Q: The target is a DUF317 domain-containing protein from Catenulisporales: MNTPSNTKSDHQPYIELVRLALQLKDIHPGATVPSLGGLRAAAITVLPPDADFEDAWHPTFADASRVELRWNEEDGWTLAAFPQDLSNGPTIWRRGFGVLLTPEEVATWLDLLLTMPSASASRDDGPYRSHQQTDRAFEADLAVYSR

The starting nanobody is: QVQLQESGGGLVQAGGSLRLSCAASGRLSSFPIMGWYRQAPGKEREFVATIILEVNTKYADSVKGRFTISRDNAKNTVYLQMNSLKPEDTAVYYCAAAIRVRRRYGFDEPELYQYWGQGTQVTVSS

Structure prediction before any mutation:
């Protein structure tokens, strides 16, 4: 058995399953930006629905220049809404409750947040782990998505 | 197709406690909002409690402090713990679920919920 158990599981299968879960909620993911550097991360552009969609986004998101769903292995999931006025930074919502929520839990949260953000309190209860320390449970849990 | 099945109803003396359960046929993590309603004979169905995601709960004023809604996604079940029961709590209790949230409805409005259980009778004797 190799001691290179410092081999980290690939997070891309997990991110792809989250993308699929968004589509099942009729949320349209755009480009996914891969992580750079040592921290496993992803950012998914969230595209607005068609103009005739009955359940339109809340104005906070409908009026944003860009909406981006983000993940990293320390902080978990966040949503960023960028204002039309580029001199201001984005508004951030934190999902909370860990780094490896199921794809369905992430999509359910995002669907609620986009339509009724007042019901979805931002929860800043992280970070949950450090990418600089061995975490065998996390690697095993993440590896489940590689199949 | 989502089905909700309530259980745990029955007869209890005033001051007593009862816990209702609601089992869902789909994955509970698919339902951002779950709730409980009740209907006494001759009255309209009224809001009791709602849970939004894991911990955000809201209650009708008449039950606040006595009832607690919770969910256990691993068991695919939503609970209503009812303490300090009063004869006025006698009603059929309905579980409700929203899978798609509609901006025009509040979480205490029945139109928000797409799925309803058949109900379980709670009778509180004086």
């Amino acid at each position: 058995m190799n001691t290179p158990s410092n081999t980290k599981s690939d997070h891309q299968p997990y991110i792809e399953l989250v993308r699929l879960a968004l589509q099942l909620k009729d949320i349209h993911p755009g480009a996914t930006v891969p992580s750079l550097g040592g921290l496993r991360a992803a950012a998914i552009t969230v595209l607005p629905p068609d103009a005739d969609f009955e359940d339109a986004w809340h104005p906070t998101f409908a009026d944003a220049s860009r909406v981006e769903l983000r993940w990293n292995e320390e902080d978990g999931w966040t949503l960023a809404a960028f204002p039309q006025d580029l001199s201001n930074g984005p508004t951030i919502w934190r999902r909370g409750f860990g780094v490896l929520l199921t794809p369905e839990e992430v999509a359910t949260w995002l669907d609620l947040l986009l339509t009724m953000p007042s019901a979805s309190a931002s929860r800043d209860d992280g970070p949950y782990r450090s990418h600089q320390q061995t975490d065998r449970a996390f690697e095993a849990d993440l590896a489940v998505y590689s199949r | 197709q989502v089905q909700l099945q309530e259980s745990g109803g029955g007869l209890v003396q005033a001051g007593g406690s009862l816990r209702l359960s609601c089992a869902a046929s789909g994955r509970l993590s698919s339902f951002p909002i779950m709730g409980w309603y009740r209907q006494a004979p001759g009255k309209e169905r009224e809001f009791v409690a709602t849970i939004i995601l894991e911990v955000n709960t809201k209650y009708a004023d008449s039950v606040k402090g006595r009832f607690t809604i919770s969910r256990d996604n691993a068991k695919n079940t939503v609970y209503l713990q009812m303490n300090s029961l009063k004869p006025e709590d006698t009603a059929v209790y309905y579980c409700a679920a929203a899978i798609r949230v509609r901006r025009r409805y509040g979480f205490d409005e029945p139109e928000l919920y797409q799925y309803w259980g058949q109900g379980t009778q709670v009778t509180v004797s004086s």

All structures and binding effects here are model predictions, so experiments might show something different.

The first round is V101S, numbering sequentially along each chain. Is it better, worse or a tie?

A: A predicted tie, so the starting design remains the template for further edits. The binder's Val101, in CDR3, rests against target Leu112 and Met116. Serine keeps the Met116 contact and trades Leu112 for a hydrogen bond to target Thr115. The binder's Ser29 and Ser30 lose hydrogen bonds, which may offset that gain.

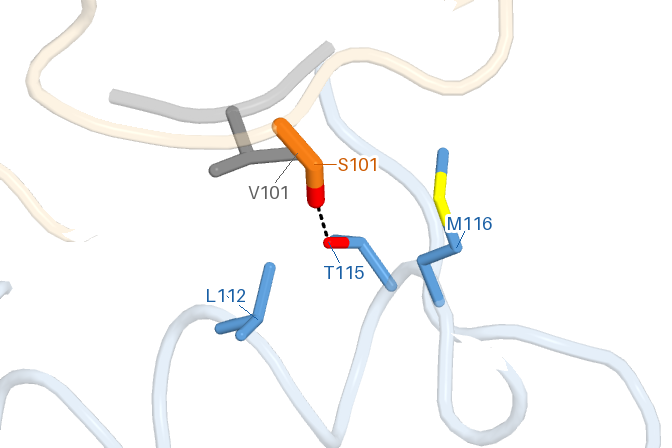
V101S, with the old side chain gray, the new one orange, and target Leu112, Thr115 and Met116 blue. Throughout, dashed lines are the polar contacts of just the one model drawn; the discussion ignores those that don't recur across predictions.

Q: What does S30K/F107Y do to complex formation?

A: It is predicted to be favored, and both edits enter the template. In CDR1, Lys30 keeps serine's backbone hydrogen bond to target Lys25 and lies against target Glu104 instead of hydrogen bonding to it. A positive charge plausibly suits that acidic neighbor. Position 107, in CDR3, has no consistent target contact before or after, but neither edit is tested alone, so neither can claim the credit.

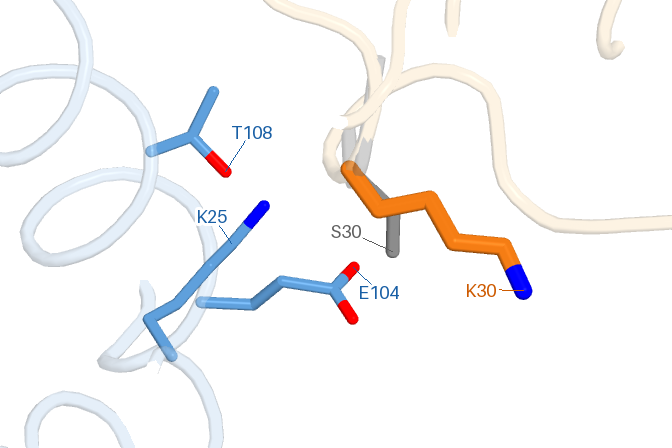
S30K beside target Lys25, Glu104 and Thr108.

Q: How does V101S rate on this new template?

A: Most likely very harmful to predicted binding. Ser101 still touches valine's target partners, Leu112, Thr115 and Met116, and hydrogen bonds to Thr115. The trouble may lie in CDR1, where Arg27 loses its salt bridge to target Glu104 and Ser29 its hydrogen bonds to target Glu104 and Thr108. A new salt bridge from binder Arg100 to target Asp55 apparently cannot compensate.

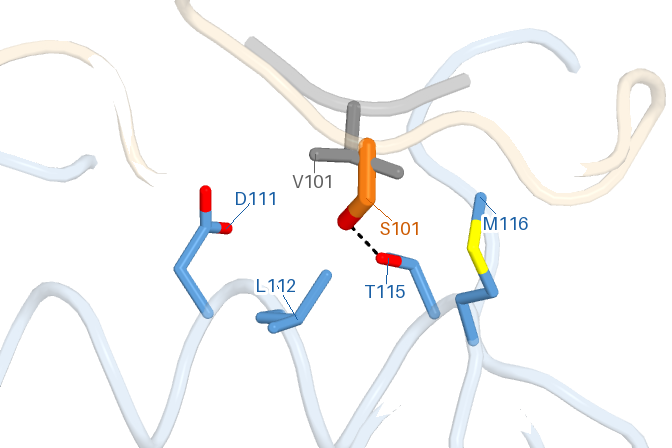
V101S beside target Asp111, Leu112, Thr115 and Met116.

Q: How would L53N change the interaction?

A: It is expected to weaken it greatly. Leu53, in CDR2, nestles against target Trp109 and Leu112, and the variant cannot be placed reliably on the target. A polar amide is probably a poor partner for that hydrophobic patch.

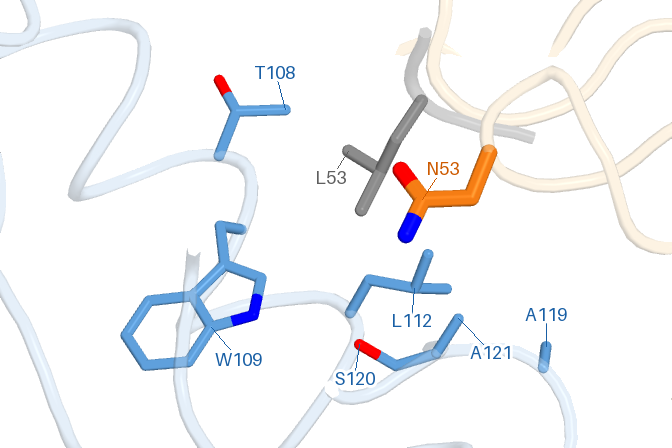
L53N near target Thr108, Trp109, Leu112 and Ala119.

Q: True or false: R27S/R104F strengthens binding.

A: False; predicted binding gets weaker. In CDR1, Arg27's salt bridge to target Glu104 becomes a serine hydrogen bond. In CDR3, Phe104 meets target Phe53, whereas Arg104 has no stable partner in this template, and neighboring Arg103 leaves target His58. Losing charge may outweigh the aromatic contact, though the two edits cannot be separated.

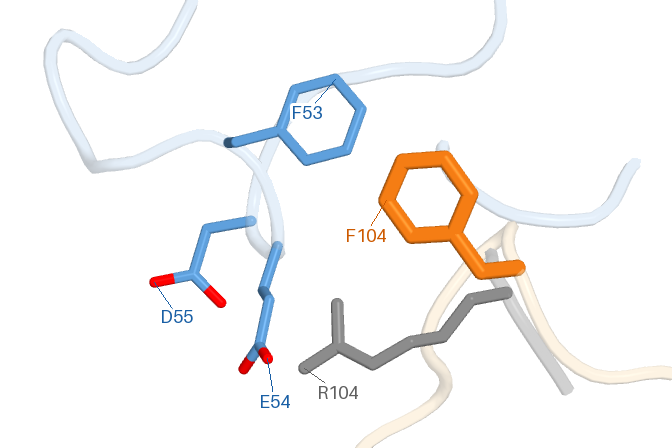
R104F beside target Phe53, Glu54 and Asp55.

Q: True or false: relative to the template, S29P would favor binding.

A: False; it is predicted to disfavor binding. Ser29, in CDR1, hydrogen bonds to target Glu104 and makes a backbone hydrogen bond with target Thr108. Proline, lacking both a hydroxyl and a backbone NH, only grazes Glu104. The binder's Arg27, Lys30 and Pro32 each lose a contact too, suggesting that the loop shifts.

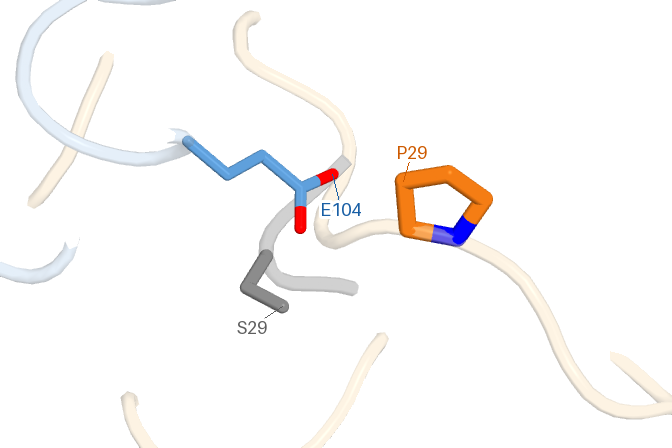
S29P near target Glu104, with the old binder laid onto the new pose.

Q: Is F31L better, worse or a tie?

A: Far worse, by prediction. Phe31, in CDR1, only brushes target Thr108, and leucine has no lasting contact, so direct contacts explain little. However, binder Ser29 and Lys30 lose their backbone hydrogen bonds and Pro32 leaves target Leu112, while the binder's own Leu112 meets target Met116. The ring may support the loop's shape.

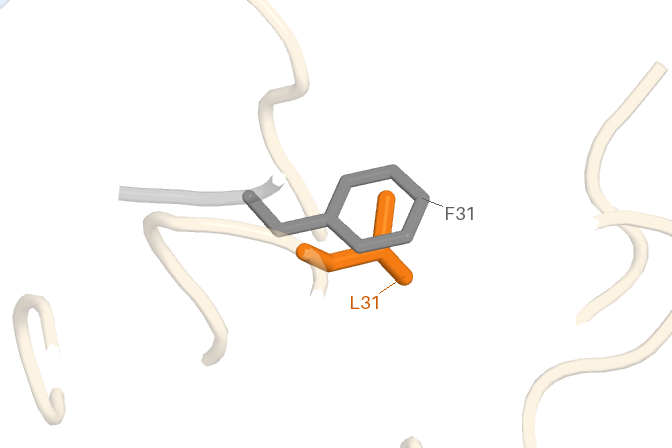
F31L, with no target residue close enough to be drawn.

Q: What is the forecast for complex formation with L53V?

A: It is predicted to be strongly disfavored. Leucine's fit against target Trp109 and Leu112 gives way to a complex with no dependable arrangement. Valine is hydrophobic but shorter, and branches nearer the backbone. Together with the asparagine result, this suggests that the site needs leucine's reach and shape as well as its greasiness.

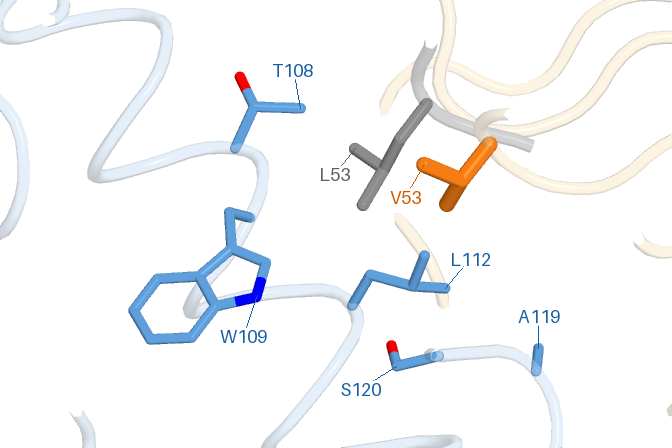
L53V near target Thr108, Trp109, Leu112 and Ala119.

Q: How does R27H/R102K rate?

A: Very harmful, the predictions suggest. His27 finds no steady replacement for arginine's salt bridge to target Glu104. In CDR3, Lys102 still touches target Asp55 but lacks Arg102's salt bridge, despite keeping the charge. The binder's Ser29, Lys30 and Pro32 also lose contacts. Either edit, or both, could be responsible.

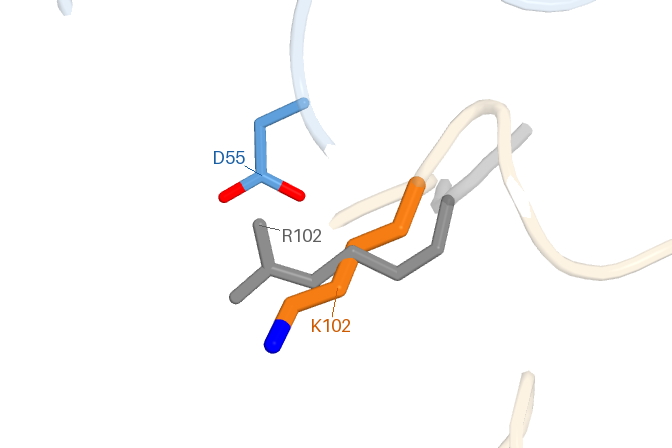
R102K beside target Asp55.

Q: How would P32T/R103D change the interaction?

A: It would weaken it sharply, as modelled. Pro32, in CDR1, sits against target Thr108 and Leu112, and Arg103, in CDR3, against target His58 and Thr115. The variant's placement is too uncertain to assign contacts. Threonine might loosen CDR1, and aspartate might be repelled by target Glu54 and Asp55, but their shares are unknown.

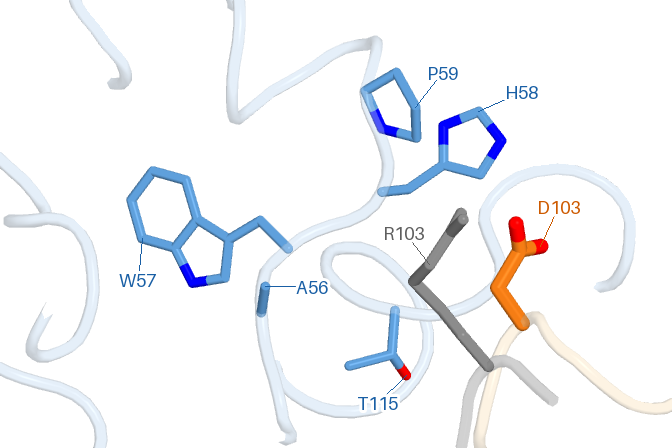
R103D near target Trp57, His58, Pro59 and Thr115.

Q: True or false: N56L strengthens binding.

A: False; computed binding gets much weaker. Asn56, in CDR2, hydrogen bonds to the backbone of target Ala119. Leucine is similar in size, but its side chain cannot make that bond, which may be why no convincing binding arrangement emerges.

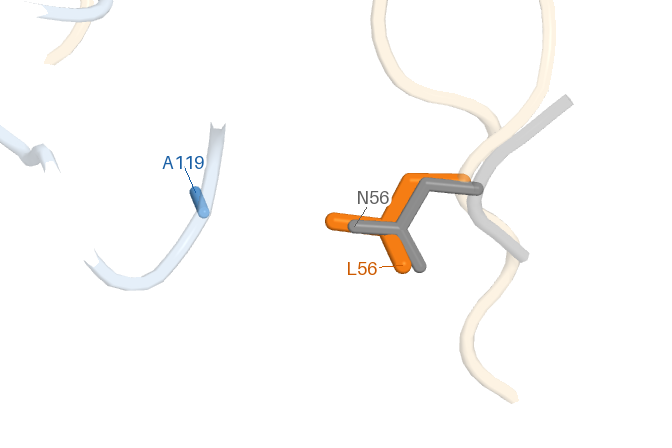
N56L near target Ala119, with the variant laid onto the earlier design's pose.

Q: True or false: I33F would favor binding over the template.

A: True, as predicted, and Phe33 joins the template. Ile33, in CDR1, touches only target Leu112. Phenylalanine keeps that contact and also reaches target Ala119, so the larger ring probably covers more of this hydrophobic surface.

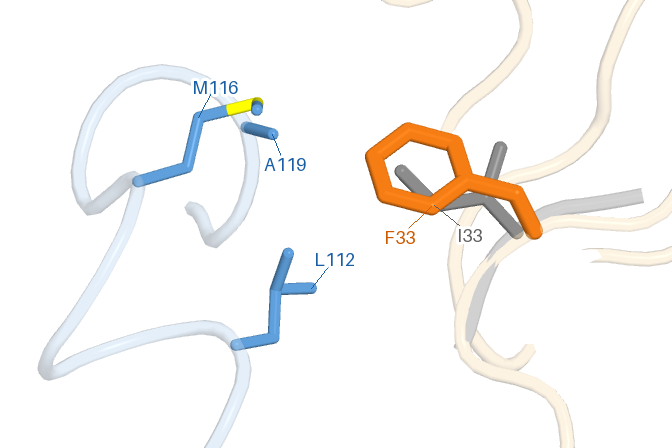
I33F beside target Leu112, Met116 and Ala119.

Q: Better, worse or a tie for N56V?

A: Far worse in the predictions. Asparagine's hydrogen bond to the target backbone at Ala119 gives way to glancing contacts with target Ala119 and Ala121. New contacts from binder Phe33 and Ile99 do not make up for it. Both nonpolar replacements fare badly here, which points to the hydrogen bond as important.

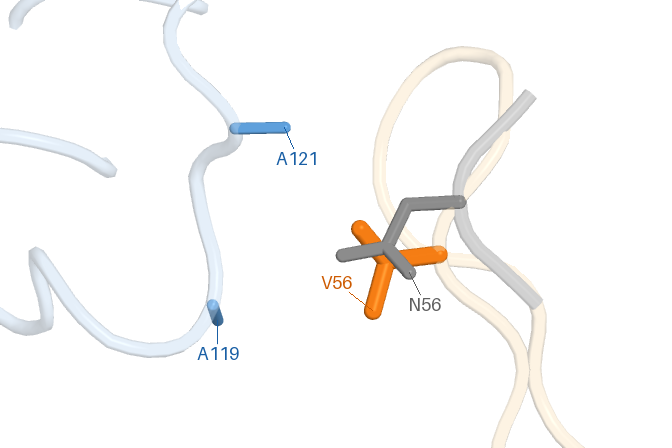
N56V beside target Ala119 and Ala121.

Q: What does F33S do to complex formation?

A: It is predicted to be disfavored. The binder's Phe33 spans target Leu112 and Ala119, while serine makes no sustained contact. A small polar side chain presumably leaves that surface uncovered.

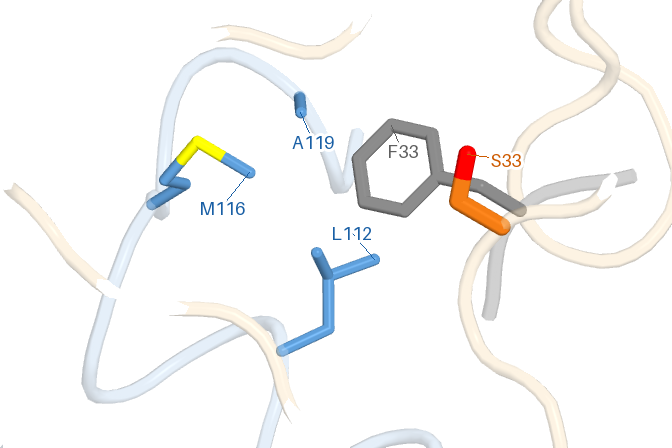
F33S near target Leu112, Met116 and Ala119.

Q: How would you rate R103Y?

A: Most likely harmful to modelled binding. The binder's Arg103 lies along target His58 and Thr115, whereas tyrosine only skims target Asp55 and Thr115. Binder Val101 also loses Thr115, and Arg104 loses the salt bridge it makes to target Glu54 in this template. The rigid, neutral ring may seat CDR3 less well.

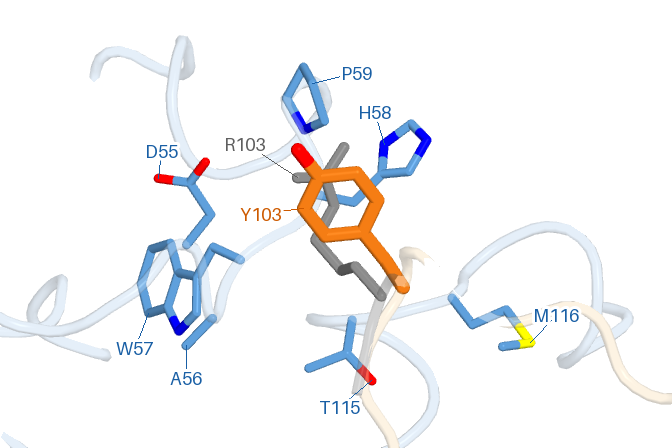
R103Y near target Asp55, His58, Pro59 and Thr115.

Q: How would F33N change the interaction?

A: It is expected to weaken it severely. The ring that covers target Leu112 and Ala119 is gone, and the binder has no trustworthy placement. As with serine, a polar group seems ill suited here, though the contacts do not explain why asparagine costs more.

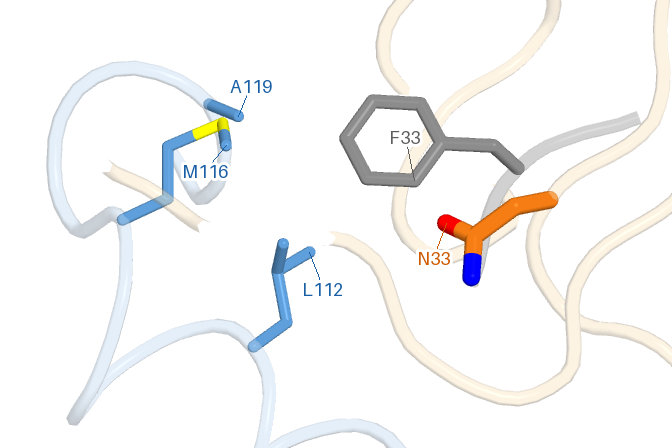
F33N near target Leu112, Met116 and Ala119, with the variant laid onto the earlier design's pose.

Q: True or false: R27Y/K30Q strengthens binding.

A: False; predicted binding gets far weaker. The binder's Arg27 and Lys30 both engage target Glu104, and Lys30 has a backbone hydrogen bond to target Lys25. Tyr27 merely brushes that lysine, Gln30 hardly reaches target Arg95 and Thr108, and binder Ser29 and Pro32 each lose a contact. Removing two positive charges beside Glu104 plausibly unseats CDR1, though neither edit is isolated.

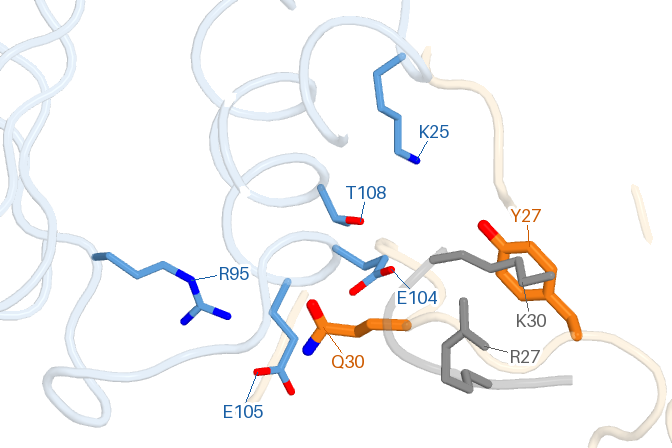
R27Y/K30Q near target Lys25, Arg95, Glu104 and Thr108.

Q: True or false: relative to the current template, V101S would favor binding.

A: True, the predictions say, and the edit is kept. Val101 touches target Leu112, Thr115 and Met116. Serine gives up Met116, keeps Leu112, hydrogen bonds to Thr115 and settles against target Asp111 with a backbone hydrogen bond. Binder Phe33 moves from target Ala119 to Met116, and binder Ile52 and Leu53 gain contacts while Pro32 and Val55 each lose one.

This time CDR1 keeps its salt bridge and hydrogen bonds. Only I33F separates this template from the one where V101S does far worse, so the ring may take over valine's hydrophobic role and let serine's hydrogen bonds pay off.

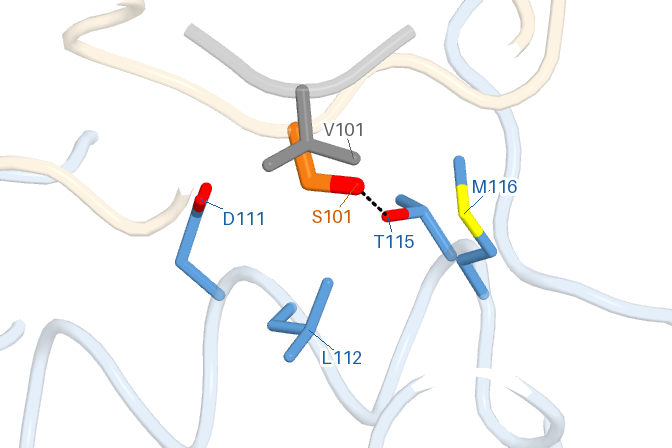
V101S beside target Asp111, Leu112, Thr115 and Met116.

Q: Which design is best overall?

A: The one carrying S30K/I33F/V101S/F107Y, which has a confidently modelled interface and is predicted to bind far better than the start: QVQLQESGGGLVQAGGSLRLSCAASGRLSKFPFMGWYRQAPGKEREFVATIILEVNTKYADSVKGRFTISRDNAKNTVYLQMNSLKPEDTAVYYCAAAIRSRRRYGYDEPELYQYWGQGTQVTVSS

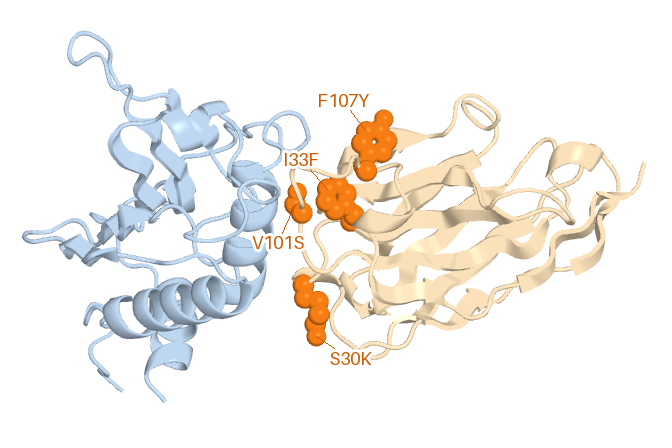
The final complex, with the target pale blue, the binder pale orange and the S30K/I33F/V101S/F107Y side chains as orange spheres.

Q: What does this target want from a binder?

A: The predictions favor well-fitted hydrophobic cover over target Trp109, Leu112 and Met116, supplied by the binder's Leu53 and Phe33. Around it they favor hydrogen bonds from binder Ser29 to target Glu104 and Thr108, and from binder Asn56 to the backbone of target Ala119. Serine at binder position 101, bonding to target Asp111 and Thr115, helps only in the template with Phe33.

They also favor positive side chains near the target's acidic patches: binder Arg27 and Lys30 by target Glu104, and the CDR3 arginines at 102 to 104 around target Glu54 and Asp55, though most of that evidence comes from paired edits.

In the binder, they argue against small polar residues at 33, valine or asparagine at 53, nonpolar residues at 56, proline at 29 and tyrosine at 103. They also favor keeping Phe31, which hardly meets the target but may hold its neighbors in place.